The target was a DUF1415 domain-containing protein from Aquimonas.

Target sequence: MPTRDPSTALAACQQWLERAVIGLNLCPYARAPHVGGRIRWVLSEAADSDGVIEELLRELEHLRQHEITEVETTLLVVPQLLADFDGYLDLLHAAEALLQALGYAGEFQLASFHPDYRFEGADADAVENCTNRSPLPMLHVLREDSISRIVDAGADVDAIPERNQQRLRELGHAGWRRLFEAD

Starting minibinder: MNEKVEELLKLLEKLLEAAGLSPEELAELFERFFKELKKILDKEEAEEVFKEMVKIFLRARRRNRENSSDKQ

Folding the sequences together gives this model.
Amino acid sequence: MPTRDPSTALAACQQWLERAVIGLNLCPYARAPHVGGRIRWVLSEAADSDGVIEELLRELEHLRQHEITEVETTLLVVPQLLADFDGYLDLLHAAEALLQALGYAGEFQLASFHPDYRFEGADADAVENCTNRSPLPMLHVLREDSISRIVDAGADVDAIPERNQQRLRELGHAGWRRLFEAD
Amino acid sequence: MNEKVEELLKLLEKLLEAAGLSPEELAELFERFFKELKKILDKEEAEEVFKEMVKIFLRARRRNRENSSDKQ
Repeated sequence: MPTRDPSTALAACQQWLERAVIGLNLCPYARAPHVGGRIRWVLSEAADSDGVIEELLRELEHLRQHEITEVETTLLVVPQLLADFDGYLDLLHAAEALLQALGYAGEFQLASFHPDYRFEGADADAVENCTNRSPLPMLHVLREDSISRIVDAGADVDAIPERNQQRLRELGHAGWRRLFEAD
Repeated sequence: MNEKVEELLKLLEKLLEAAGLSPEELAELFERFFKELKKILDKEEAEEVFKEMVKIFLRARRRNRENSSDKQ
């Protein structure tokens, strides 16, 4: 795992975005905003999960107040908390329910990334889990409009999880590890 | 006063006991909770209280995980 140092943490996550997420085409929502400089990276300064919820709410309002051409999506990176995946899931589920209750759900949704990510029902060692294994815990705030644009462009978003898992099966654990090795 | 407060206390108690709720059940409970808050508070006050109660829920979930882990 990368260190909890802020500069090293963001650099590791940005490398992961470039080499894994974009490089293996795991998220069709990532390349255009990355190339266009429209991804907002936020490093959490929270002391506990309560603070992470407050940061998320501020980031939701920030996205609402900015045009998609300025900030298309936000990655809230949490370097010092939520290392336990079950605790991360509790936060994620509470955040999703909070978005629904407060009326954000038609406008935004959350995608999840965690170093120990595990799909429901999957073996913890399954290579397929790597599709969502980031260097640090994070919450990815997606605009529903971004998803709609990808669908309108012909993307079959319902097929993405299966295709990603197949890519990871073909790549294998060794191939995954080599993505992050120095050139 | 006691009816509205009583309903909020029942919802808070469910939140504190919600270690086993599915994501769908949690979303329904949060929606009901916020709806009841708006009956007695203005929008901004209801949002602030709701955020605090979500934090109480997360603390209760953390305690449940710690207790279950210790028993394993």

All structures and effects on binding described here were computed, and none has been tested by experiment.

The binder variant E31K/K51R came out far behind the starting design in the prediction. On binder helix 2, E31 had hydrogen-bonded to target Q100 and rested against A101, while K51 on binder helix 3 had met target L57. The variant could not be placed reliably on the target. Charge reversal at position 31 was the more drastic change, but its effect could not be separated from that of K51R.

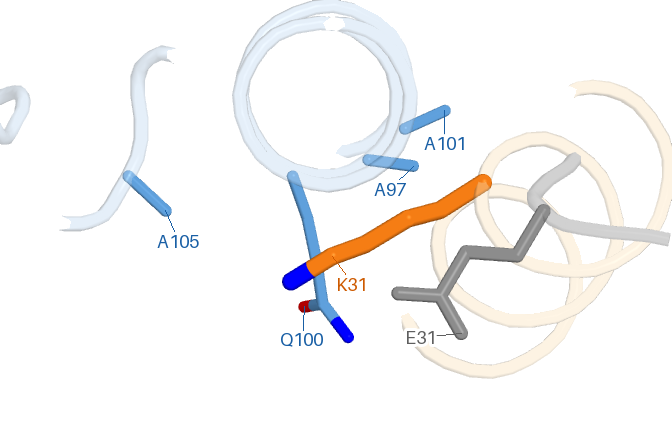
E31K is shown with the old side chain in gray, the new one in orange, and target residues including Q100 and A101 in blue. Each close-up shows one of several predicted models, with close polar atoms joined by dashes; only those that persist from model to model count as bonds in the text.

For L26Q/F30L/E31M/F50L, the predicted effect was strongly negative. Binder L26 and F30, on helix 2, had together covered target H93, A94 and A97, and binder F50, on helix 3, had lain against target L98, A101 and L102. No dependable binding mode emerged, perhaps because the substitutions thinned this largely nonpolar contact while removing the carboxylate that bonded to target Q100.

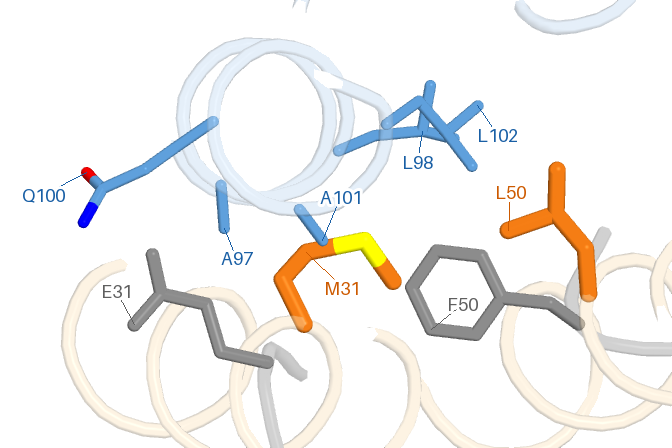
E31M and F50L are shown with target A97, L98, Q100, A101 and L102.

R65T, toward the end of helix 3, was predicted to diminish binding sharply. The arginine had formed a salt bridge with target D90 and leaned on D86 and G87, and without it the binder's placement became uncertain. Threonine, short and neutral, presumably offered this acidic patch neither the reach nor the charge of arginine.

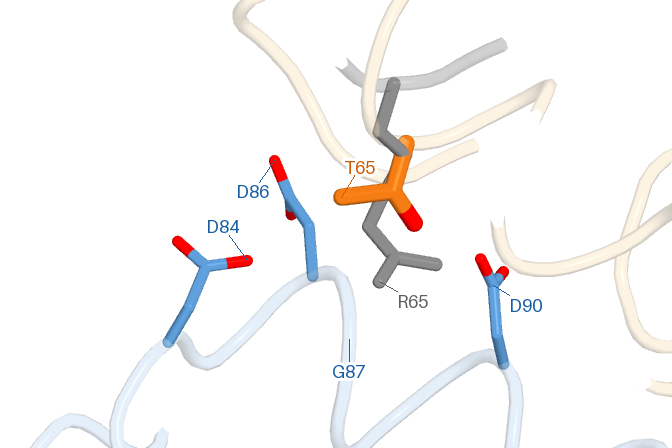
R65T appears beside target D84, D86, G87 and D90.

E31M/R65H underperformed by a wide margin in silico, leaving the starting design as the current lead. The side chains that had bonded to target Q100 and D90 were both replaced, and the modeled complex was unreliable. Histidine, usually uncharged, was probably a poor stand-in for arginine, although E31M may have contributed.

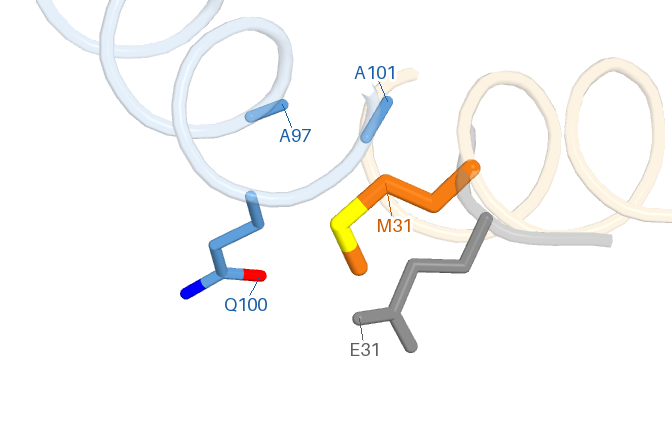
E31M is drawn with target A97, Q100 and A101.

P23R/A27Y, on helix 2, came out ahead in the prediction and became the current lead. Binder R23 kept the proline's contact with target H93 and added a hydrogen bond to it, while binder Y27 set a broad ring against target A97 where only a methyl group had been. Target L102 changed partners, from binder F34 and F50 to binder E47. Either the added bond or the larger side chain could have helped.

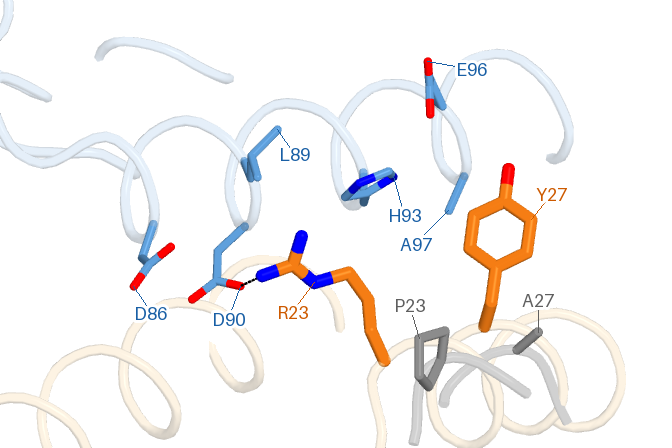
P23R and A27Y are shown with target residues including D90, H93 and A97.

R23Y/L58I was expected to reduce affinity greatly. Binder L58, on helix 3, had nestled among target I53, D90, L91 and A94, and binder R23 had bonded to target H93. The variant found no convincing position. Isoleucine branches closer to the backbone than leucine and may have fitted poorly, but losing the arginine was also a plausible cause.

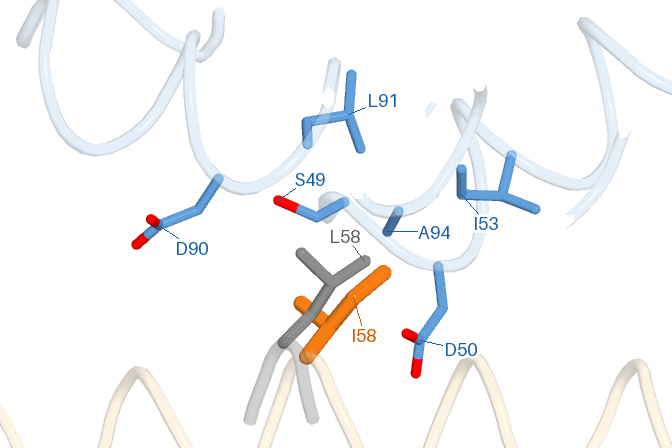
L58I appears among target residues including I53, D90, L91 and A94.

F57E, on helix 3, came out behind the current lead in the prediction. The phenyl ring had touched target A94, whereas glutamate found no lasting partner. Binder V54 picked up the contact with A94, apparently without making up for a lost ring and a new negative charge near target D90.

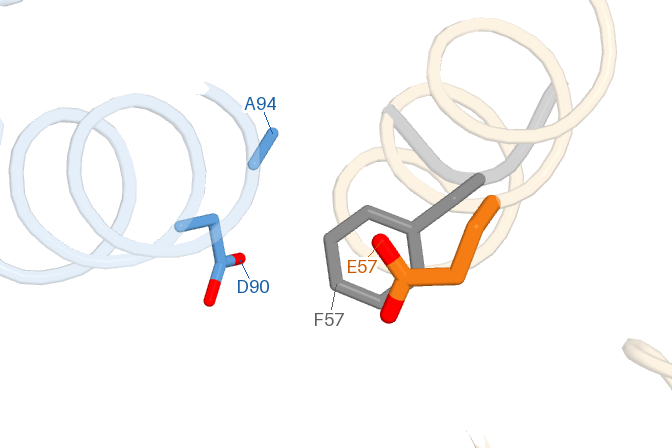
F57E is shown with target D90 and A94.

L26A, on helix 2, was predicted to boost binding and was carried forward. By this stage the leucine no longer made a stable contact with the target, and alanine made none either. Nearby, binder R23 gained a salt bridge to target D86 and binder Y27 reached target A94, which binder F57 left. Trimming the leucine may have let its neighbors settle differently, but no direct contact explained the gain.

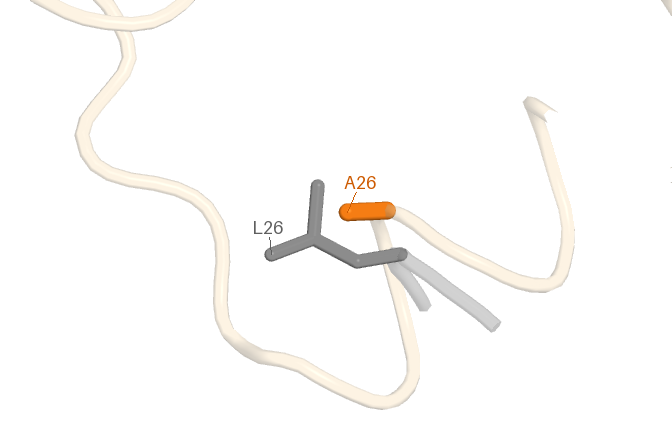
L26A is shown with no target residue close enough to draw.

The predicted effect of K55A, on helix 3, was strongly negative. The lysine had lain against target D50 and formed a salt bridge with E54. Alanine held no persistent contact, and the binder adopted a different pose, suggesting that the long, basic side chain helped to orient it.

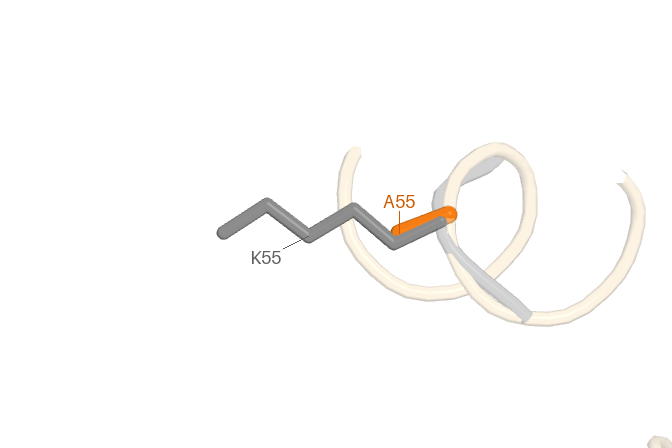
K55A is drawn without target residues, none being within range.

R23K/Y27F/E47K/R61I fell far behind the current lead in the prediction. Binder R23 and R61, on helices 2 and 3, had each formed salt bridges with target D86 and D90. The new K23 paired only with D90, and I61 merely grazed it. Binder F27 retained target H93 and A94 but lost A97, and binder K47 only brushed target L102 and Y104. Weaker pairing with the acidic patch was a likely factor, though no substitution was isolated.

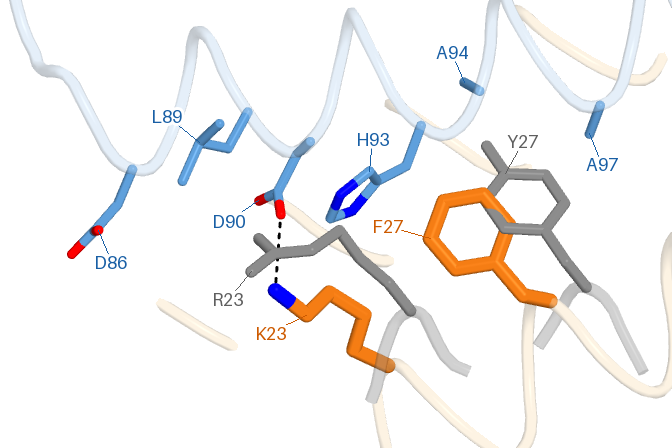
R23K and Y27F appear with target residues including D86, D90, H93 and A94.

R61M was about neutral in silico and was not retained. Methionine gave up the salt bridges to target D86 and D90 but still lay against D90, which gained a hydrogen bond from binder Y27. The charge at binder position 61 therefore seemed dispensable, at least with a long, flexible replacement and with binder R23 and R65 present.

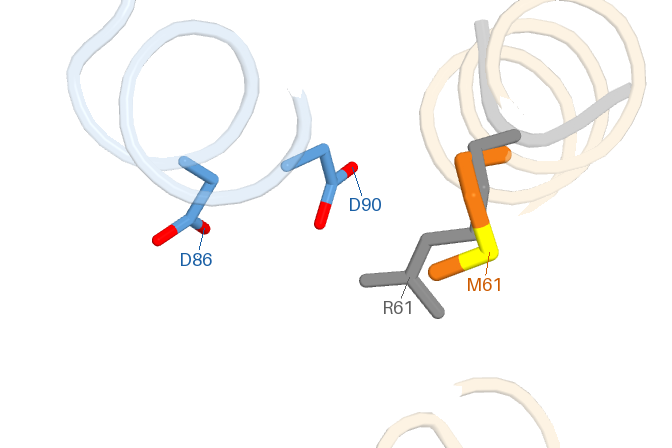
R61M is shown beside target D86 and D90.

L21D/F34K/E47N/F50L outperformed the current lead in silico and replaced it. On helix 3, binder N47 kept the contact with target L102 and added a hydrogen bond to the backbone of A101; unlike a carboxylate, an amide can donate such bonds as well as accept them. Binder L50 retained target L98 but gave up A97 and A101. Binder K34, on helix 2, lost target A101 and scarcely reached A97, while binder loop position 21 stayed out of contact.

Elsewhere, binder Y27 gained hydrogen bonds to the backbone of target L89 and D90 and to the D90 side chain, as binder R23 released D90 and H93. The new polar bonds may have outweighed the lost contacts, but the credit belonged to the set as a whole.

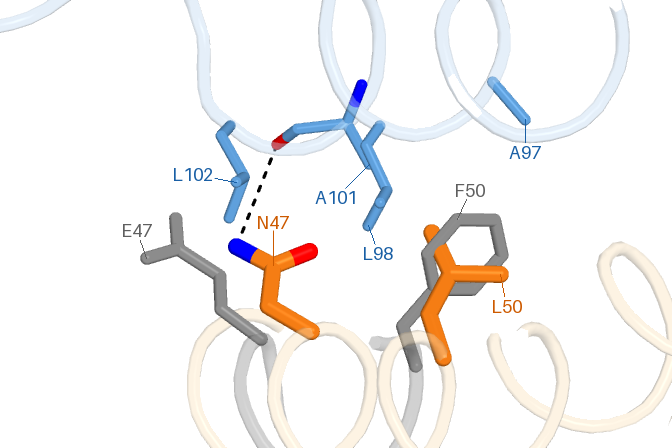
F50L and E47N are drawn with target A97, L98, A101 and L102.

K51R/S69R, on helix 3, left predicted binding essentially unchanged and was set aside. Binder K51 had rested on target L102, whereas arginine only skimmed target L57, L98 and L102. Neither residue at binder position 69 engaged the target, so neither new arginine had found an acidic partner.

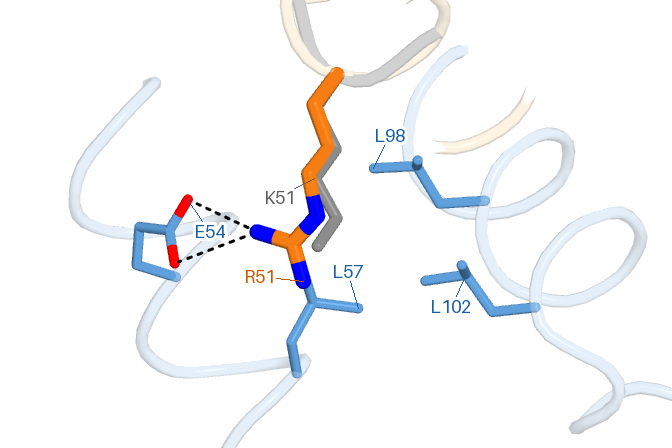
K51R appears with target E54, L57, L98 and L102.

F57Y/S68R, also on helix 3, was expected to reduce affinity. Binder R68 gained a salt bridge to target D86, but the ring at binder position 57 shifted from target A94 to H93 while staying against D90, and binder Y27 lost its hold on D90. The added hydroxyl may have disturbed that network, although the arginine could also have shifted it.

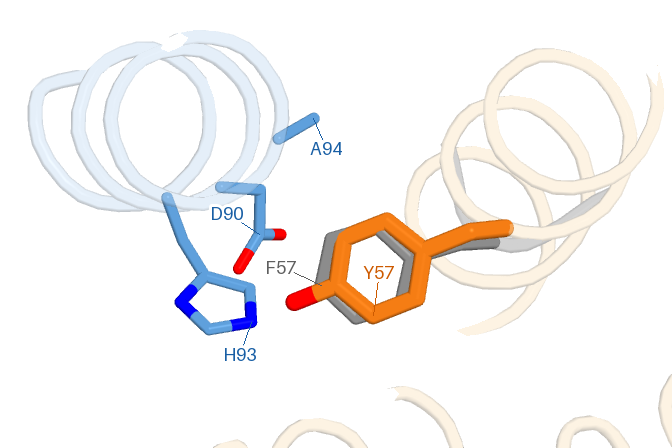
F57Y is shown with target D90, H93 and A94.

R23V/Y27S/K43M/R61Y underperformed severely in silico. It removed the arginines paired with target D86 and D90, along with the tyrosine bonded to target L89 and D90. Binder K43, on helix 3, had made only glancing contact with target A101. No trustworthy arrangement remained, plausibly because so much of the polar network went at once.

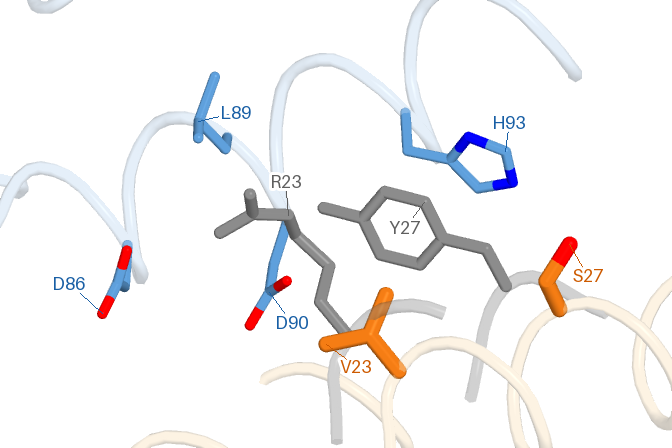
Y27S and R23V are drawn with target D86, L89, D90 and H93.

The best design overall carried L21D/P23R/L26A/A27Y/F34K/E47N/F50L. It came out far ahead of the start in the prediction, with a confidently modeled interface.

Final sequence: MNEKVEELLKLLEKLLEAAGDSREEAYELFERFKKELKKILDKEEANEVLKEMVKIFLRARRRNRENSSDKQ

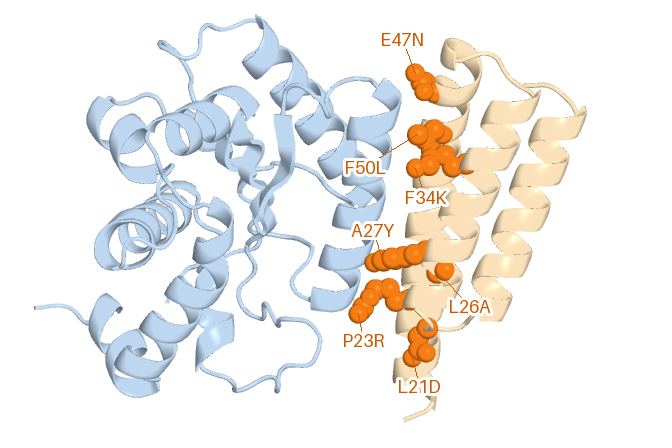
The final complex is shown with the target in pale blue, the binder in pale orange, and side chains changed from the start as orange spheres.

The predictions favored a binder that met the target's acidic residues with long, basic side chains: R65 at target D84 and D90, K55 at target D50, and R23 at target D86. Single substitutions supported R65 and K55 most directly, whereas binder R61 tolerated methionine. Along the nonpolar stretch formed by target A94, A97 and L98, the favored design kept hydrophobic binder residues F30, L50, V54 and F57, with binder L58 alongside at target S49 and D90. Binder Y27 and N47 supplied hydrogen bonds to the target backbone at either end of this stretch, though each arrived with other substitutions, and alanine was preferred to leucine at binder position 26.

The predictions argued against short, neutral residues at binder positions 55 and 65, against an acid at 57, and against combined changes that stripped away the bonds to target D86 and D90.